# Designing a minibinder for a DUF3786 protein

The target was a bacterial DUF3786 domain-containing protein.

Target sequence: MSHDSEIFEKYYNDYCNRIAEIDFALIKDKIGVEHDGDQMVIRFFSSDYIISGKGISDASGRRPDYMICVILAKYILLCPDQFHRYTEWVSFKDFKRTSHFTNVNYFSSDTEQVILKHFSGKLDDLADASEKMGGFRPEVDMAYDLSMQFDVLPRISLLLLFNDSDEEFPAQCTVLFQKHAEYYLDPESLAMTSAILAKRLQETSQDF

Starting binder sequence: EEDEEEFEEDFEEAAEFIREMAEEGDPDALEDALNFLAFMKVILELNPFAGSPRLVDKFEEIYQFAEDVLEQ

Modelled complex:
């Protein structure tokens, strides 16, 4: 598959041009980030990204994958007018906003299946991969074999809940979102955060 | 099998959406469709059916279609 096409470059440049119109001082507290002049630093999972109207780069100065650029741009551009904070964790299907693309509304379930297929019978591997990705145990006991929180963006966290298989029952995996996440990202980008979680867990476990 | 058929339907949905938005000239809808294609690439890489030549060929067909729409 080609990924160096002019269409991706056109939309990347359009995102940067729209970001250039944003006064970062007016939005930084709402989306929980710091800025330095015309640059904003946003942590996505365990990595910092530098965003401005001139471009989006990782800590090494390289442009990240297009999907990460979209998520970061959307997080800045969709900044809600009001601050939203809820304590509830919800499944993706419980969000009020939905995607025009039918499969996006159900891909959180596919993400859970990918984690199940890779980590069933491998609870310690999942725990290790989660910790290497910056996951941490939530303060409240969730009564699962593994409970790991991931701060994906400053205002968006995911919660991984996993029970490993035993002789009577197959493994169970649930990925939940903070209820307020839908105010900070569109449905497609939110679904993508859970897909990236699953992808990176799988990749991290395979680095031996 | 059933999961592969679902992915193919998703690609067809994206292609129809791109075609409709090209007829309307709606750049925001084309942006959404392109981002959906990028999303599908990640899902293909995650899924055990990611190596399906049929799905890879379908993705490339829709990707080329999107490029053609943009050039007009």
């Amino acid at each position: 598959m080609s990924h160096d096409s002019e269409i991706f470059e056109k939309y990347y440049n359009d995102y940067c041009n729209r970001i250039a119109e944003i006064d970062f001082a007016l939005i930084k507290d709402k989306i929980g980030v710091e800025h330095d002049g015309d640059q904003m630093v946003i942590r996505f999972f365990s990595s910092d990204y530098i965003i401005s109207g001139k471009g989006i780069s990782d800590a090494s100065g390289r442009r990240p994958d297009y999907m990460i650029c979209v998520i970061l741009a959307k997080y800045i551009l969709l900044c809600p007018d009001q601050f939203h904070r809820y304590t509830e964790w919800v499944s993706f299907k419980d969000f009020k906003r939905t995607s025009h693309f039918t499969n996006v509304n159900y891909f959180s379930s596919d993400t859970e299946q990918v984690i199940l297929k890779h980590f069933s019978g491998k609870l310690d591997d999942l725990a290790d991969a989660s910790e290497k990705m910056g996951g941490f145990r939530p303060e409240v006991d969730m009564a699962y074999d593994l409970s790991m929180q991931f701060d994906v963006l400053p205002r968006i966290s995911l919660l991984l809940l996993f029970n490993d298989s035993d002789e009577e029952f197959p493994a169970q995996c649930t990925v939940l979102f903070q209820k307020h996440a839908e105010y900070y990202l569109d449905p497609e980008s939110l679904a993508m955060t859970s897909a990236i979680l699953a992808k990176r867990l799988q990749e991290t476990s395979q680095d031996f | 099998e059933e999961d592969e058929e679902e992915f193919e339907e998703d690609f067809e949905e994206a292609a129809e959406f791109i075609r409709e938005m090209a007829e309307e000239g709606d750049p925001d809808a084309l942006e959404d469709a392109l981002n959906f294609l990028a999303f599908m690439k990640v899902i293909l890489e995650l899924n055990p059916f990611a190596g399906s030549p049929r799905l890879v060929d379908k993705f490339e067909e829709i990707y080329q279609f999107a490029e053609d729409v943009l050039e007009q």

All structures and binding effects here were predicted by computation, and none was measured experimentally.

## Helix 2 and the target's hydrophobic surface

The first step changed binder Leu30 to Phe, Phe36 to Trp, Met40 to Gln and Pro48 to Leu, and predicted affinity was lower. Trp36 gained a hydrogen bond to target Asn103 but left target Val104, while polar Gln40 lost methionine's contact with target Phe107. New packing by Phe30 and Leu48 apparently did not compensate. The starting design remained the baseline, the best design so far.

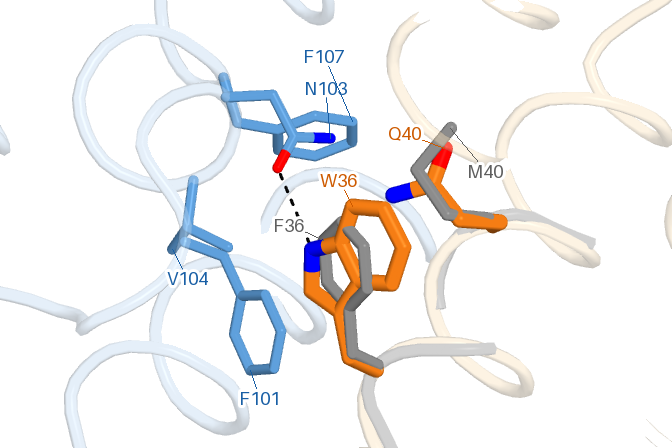
Binder Phe36 to Trp and Met40 to Gln near target Phe101, Asn103 and Phe107, with old side chains gray, new ones orange and target residues blue. Throughout, dashed lines are the polar contacts of just the one model drawn; a bond that most other predictions lack is treated as absent in the text.

Changing binder Pro27 to Glu, Asn35 to Met and Phe39 to Tyr was predicted to be harmless but brought no clear gain. Tyr39 added hydrogen bonds to target Thr111 and the Phe107 backbone, while Met35 traded those to target Tyr15 and Tyr66 for broader packing. These effects may have cancelled, and the baseline stood.

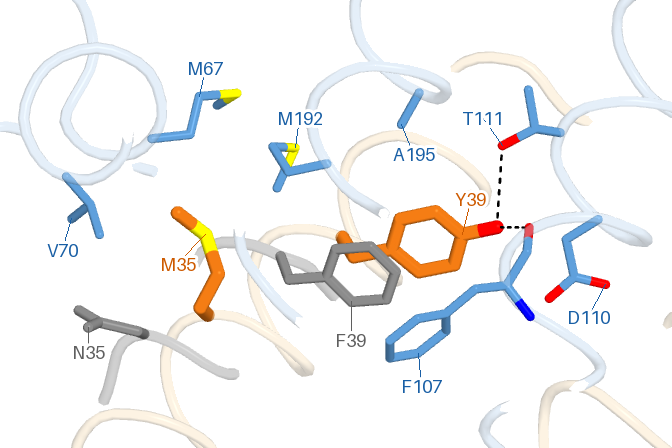
Binder Phe39 to Tyr and Asn35 to Met near target Met67, Phe107, Thr111 and Met192.

The next step combined binder Phe39 to Tyr, Val42 to Phe, Tyr63 to Met and Leu70 to Ile, for a predicted gain. Phe42 kept valine's contacts with target Met67 and Met192 and also reached Ala195, Ile196 and Lys199, suggesting that a ring filled this largely nonpolar patch better. Tyr39 hydrogen-bonded to target Ser189, while positions 63 and 70 kept their partners. All four replacements entered the baseline, with the credit shared.

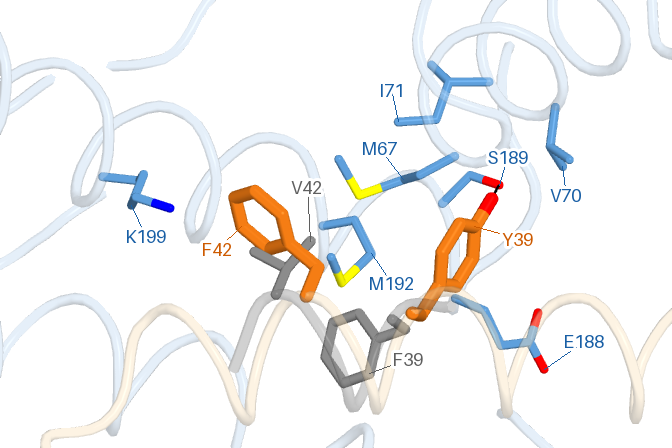
Binder Phe39 to Tyr and Val42 to Phe near target Met67, Ser189, Met192 and Lys199.

Binder Asn35 to Glu, Ala38 to Phe and Ile43 to Val produced a large predicted loss. Glu35 formed a salt bridge with target Lys74 but lay near target Asp186 and Glu188, which probably repelled it. Phe38 found no new partners, and the shorter Val43 lost target Phe107 and Met192.

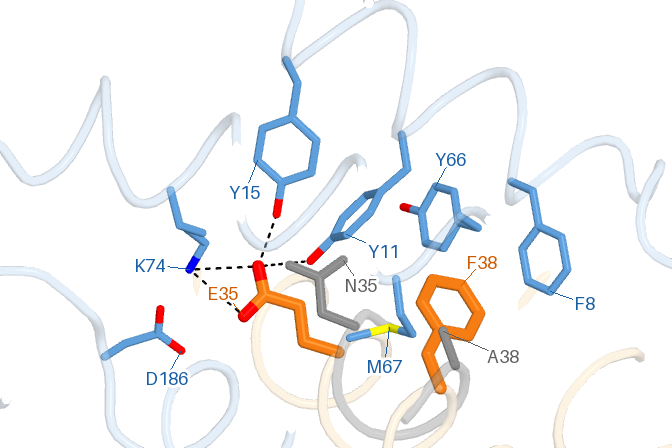
Binder Asn35 to Glu and Ala38 to Phe near target Phe8, Tyr66, Lys74 and Asp186.

## The target's N-terminal helix and its neighbors

With binder Phe17 to Tyr, Leu34 to Arg, Phe36 to Tyr and Met63 to Ala, the design was inferior by the score. Arg34 gave up leucine's packing against target Ile7 and Phe8 for a salt bridge to target Asp14, close to the like charge of Arg18. Both new tyrosines lost target Phe101, and Ala63 lost target Phe8. The binder also shifted, which blurred the cause.

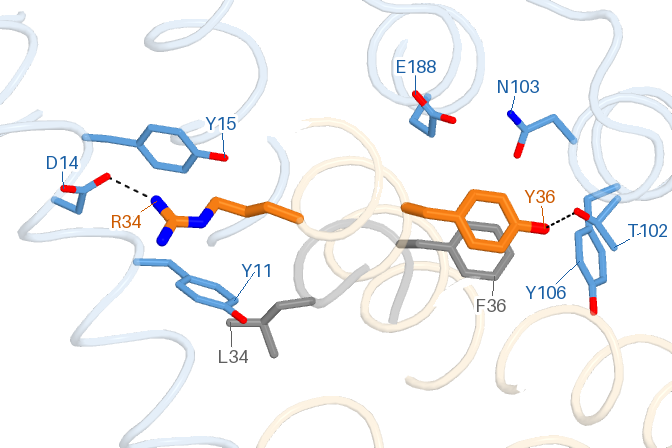
Binder Phe36 to Tyr and Leu34 to Arg near target Tyr11, Asp14, Asn103 and Glu188.

Binder Asp10 to Asn, Ala33 to Leu and Met63 to Leu were together predicted to be harmful. Asn10 preserved the hydrogen bond to target Asn103, and Leu33 settled against target Phe101. On helix 3, however, Leu63 only grazed target Phe8, perhaps lacking methionine's reach.

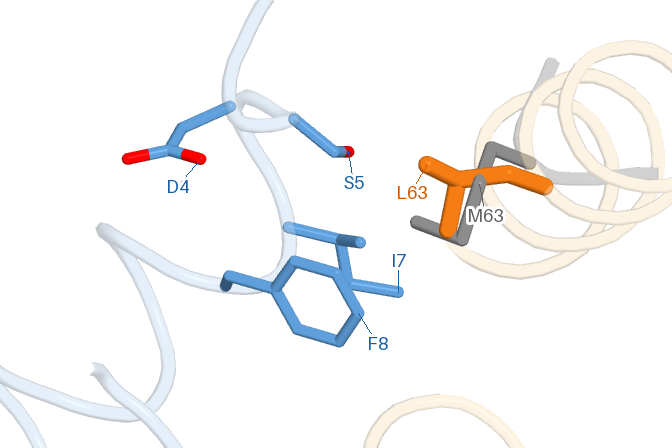
Binder Met63 to Leu near target Ile7 and Phe8.

After binder Leu30 to Met, Glu31 to Asp and Glu67 to Asn, predicted affinity was lower. The shorter Asp31 still reached target Tyr15 and Lys74 but lost Tyr11 and the salt bridge to Arg18. This may have outweighed the new hydrogen bond from Asn67 to the backbone of target His3.

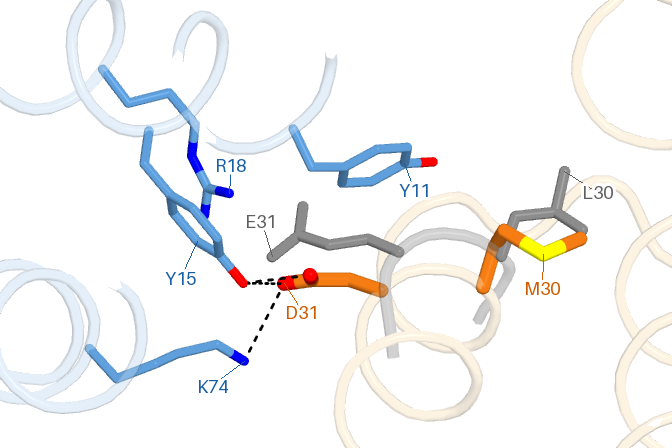
Binder Glu31 to Asp and Leu30 to Met near target Tyr11, Tyr15, Arg18 and Lys74.

## Around target Met67 and Met192

A step with binder Leu30 to Met, Tyr39 to His and Glu60 to Leu gave a predicted loss. His39 stayed against target Met67 and Met192 but lacked tyrosine's hydrogen bond to Ser189. Positions 30 and 60 made little or no contact before or after, so the smaller ring was the likeliest cause.

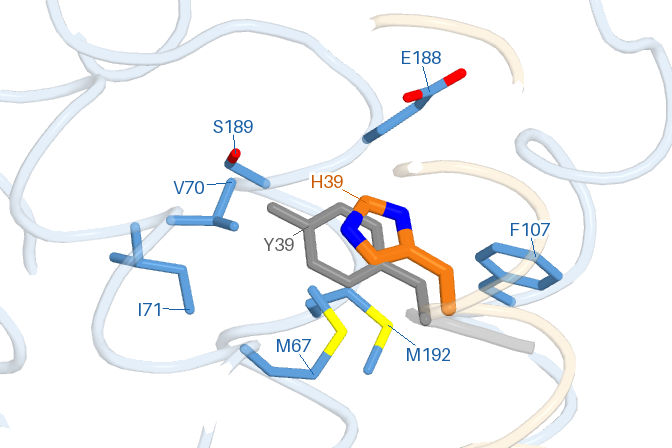
Binder Tyr39 to His near target Met67, Phe107, Ser189 and Met192.

The combination of binder Glu31 to Asp, Ala38 to Trp and Glu60 to Gln was inferior by the score. Asp31 again lost target Arg18. Trp38 added contact with target Met67, but binder Tyr39 lost that residue and binder Leu34 lost target Phe8, possibly through crowding by the bulky indole.

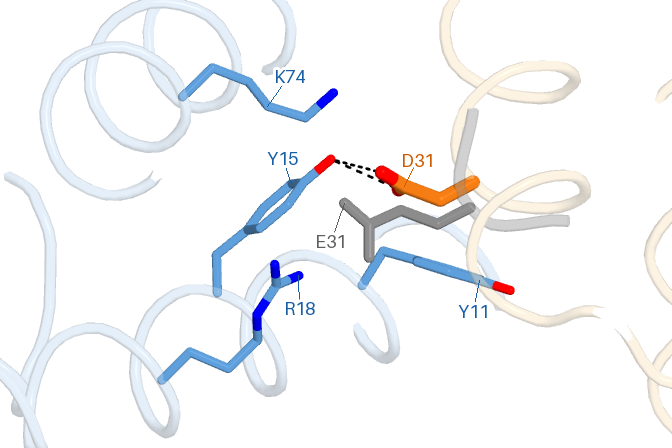
Binder Glu31 to Asp near target Tyr15, Arg18 and Lys74.

Binder Ala33 to Leu, Tyr39 to Phe and Phe42 to Asn lowered predicted affinity. Without a hydroxyl, Phe39 could not hydrogen-bond to target Ser189. Small, polar Asn42 kept only target Met67, probably leaving much of the nonpolar patch uncovered.

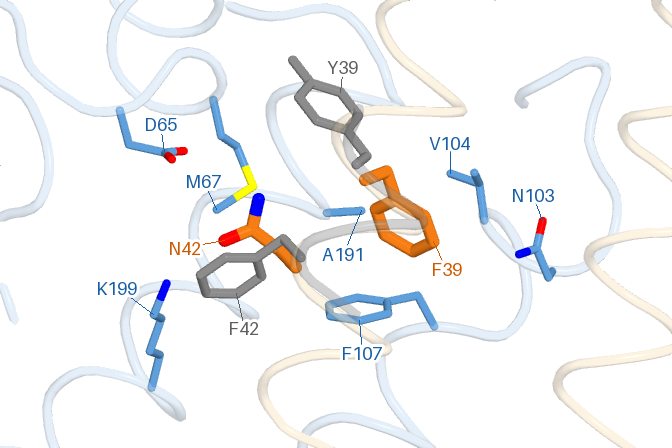
Binder Tyr39 to Phe and Phe42 to Asn near target Met67, Phe107, Ala191 and Lys199.

Binder Asp32 to Glu, Ala38 to Leu and Asn47 to Asp were together predicted to be helpful, and became part of the baseline. Leu38 kept target Phe8 and Tyr66 and added Met67 and Met192, plausibly a good fit for a medium hydrophobic side chain. Glu32 exchanged a salt bridge with target Lys74 for packing against target Ser99 and Phe101 and a hydrogen bond to the His100 backbone. The backbone of Asp47 bonded to target Gln202. The binder also moved, and no single replacement could be credited.

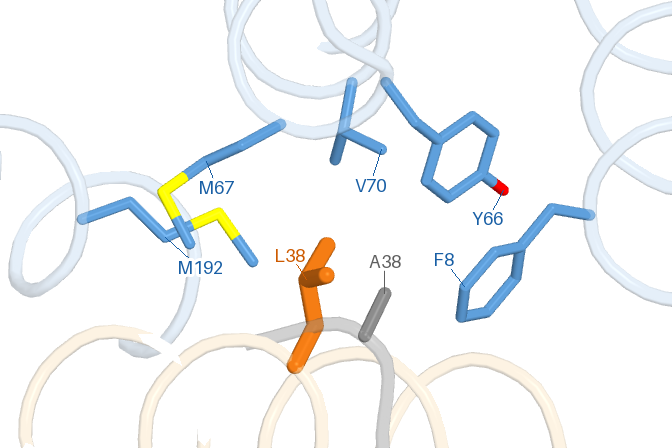
Binder Ala38 to Leu near target Phe8, Tyr66, Met67 and Met192.

The following step made binder Asp10 to Asn, Glu32 to Leu, Phe42 to Val and Glu67 to Phe, with a predicted loss. Leu32 could not keep the hydrogen bond to target His100, and Val42 fell short of target Ile196. New contacts from Asn10 and Phe67 apparently did not make up the difference.

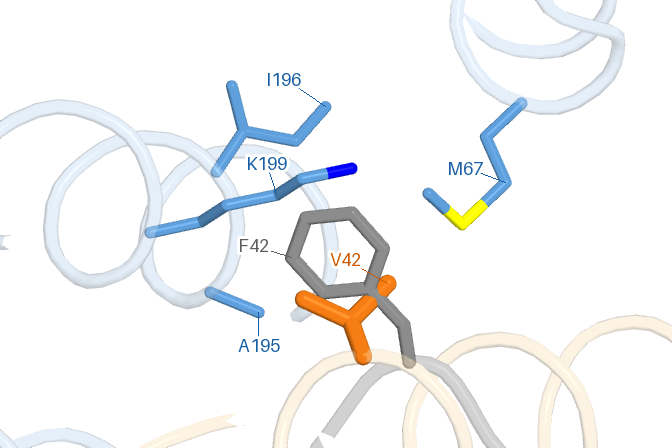
Binder Phe42 to Val near target Met67, Ala195, Ile196 and Lys199.

With binder Asn35 to Met, Ala50 to Val and Met63 to Leu, predicted affinity was much lower. Met35 swapped target Met192 for Val70, Leu63 lost target Asp4, and Val50 made no lasting contact. Elsewhere, binder Ala14 and Glu32 lost target Phe101. These changes did not clearly explain the size of the drop.

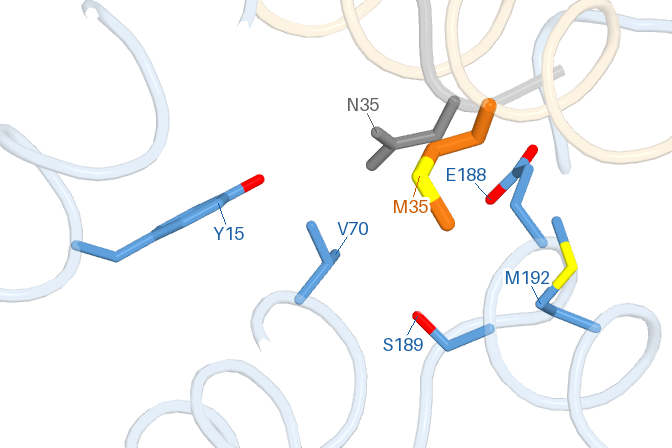
Binder Asn35 to Met near target Val70, Glu188 and Met192.

Binder Glu6 to Leu, Tyr39 to Phe and Glu67 to Ala left the design far inferior by the score. In this baseline, Tyr39 hydrogen-bonded to the backbone of target Phe107 and touched target Ala195; Phe39 did neither. The hydroxyl may have mattered, although Ala67 also lost target His3, and packing around target Phe101 thinned.

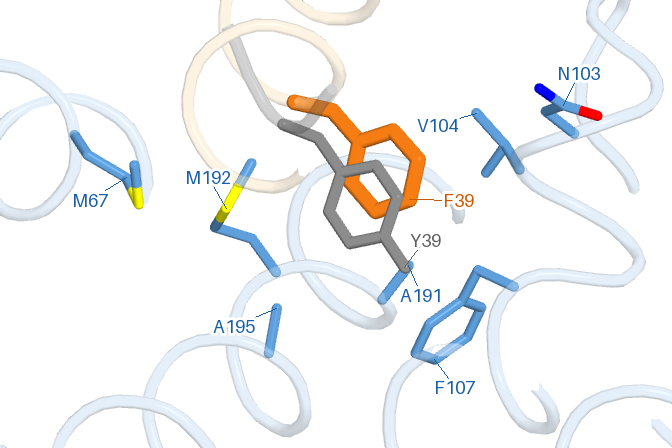
Binder Tyr39 to Phe near target Phe107, Ala191, Met192 and Ala195.

## The polar edge near the target's N-terminus

Changing binder Pro27 to Glu, Phe59 to Tyr and Glu71 to Asn made predicted affinity higher, and all three were kept. Where proline had only brushed target Tyr11, Glu27 hydrogen-bonded to it and formed a salt bridge with target Lys10. Tyr59 gained a hydrogen bond to target Asp4, and Asn71 removed a negative charge near target Glu6. Better polar matching was a plausible reason, though Glu27 had also appeared in an earlier neutral step.

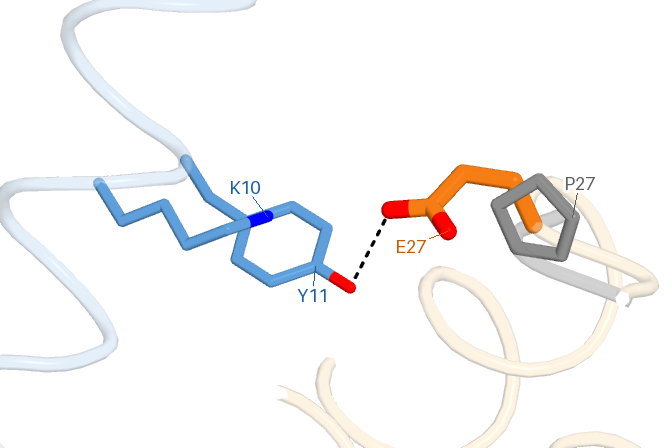
Binder Pro27 to Glu near target Lys10 and Tyr11.

## The whole interface

That step gave the best design, far superior to the start by the score and with a confidently modelled interface. It carried Glu27, Glu32, Leu38, Tyr39, Phe42, Asp47, Tyr59, Met63, Ile70 and Asn71.

Final binder sequence: EEDEEEFEEDFEEAAEFIREMAEEGDEDALEEALNFLLYMKFILELDPFAGSPRLVDKYEEIMQFAEDVINQ

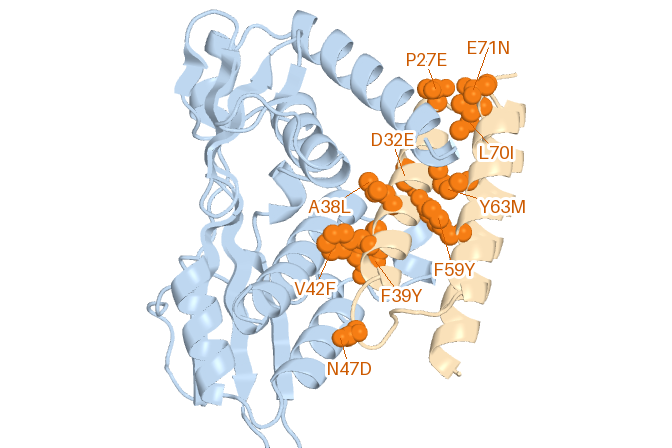
The final complex, with the target pale blue, the binder pale orange and side chains that differ from the start as orange spheres.

Because replacements came in groups, the preferences at single positions were inferred. The predictions favored a hydrophobic core on binder helix 2: Leu38 between target Phe8, Tyr66 and Met67, Phe42 over target Ala195 and Ile196, and Tyr39 against target Phe107 and Met192, with a hydroxyl that in the final model bonded to target Asp110. They also favored keeping binder Phe17 and Phe36 on target Phe101, Leu34 on target Ile7 and flexible Met63 on target Phe8.

Around that core, the predictions favored long acidic side chains at binder positions 27, 31 and 32, reaching target Lys10, Arg18 and the His100 backbone respectively, along with a hydrogen-bond donor at 59 and a neutral residue at 71. They disfavored binders with an acid at 35, arginine at 34, aspartate at 31, an aromatic ring at 38, smaller side chains at 42 or 43, or Phe or His in place of Tyr39.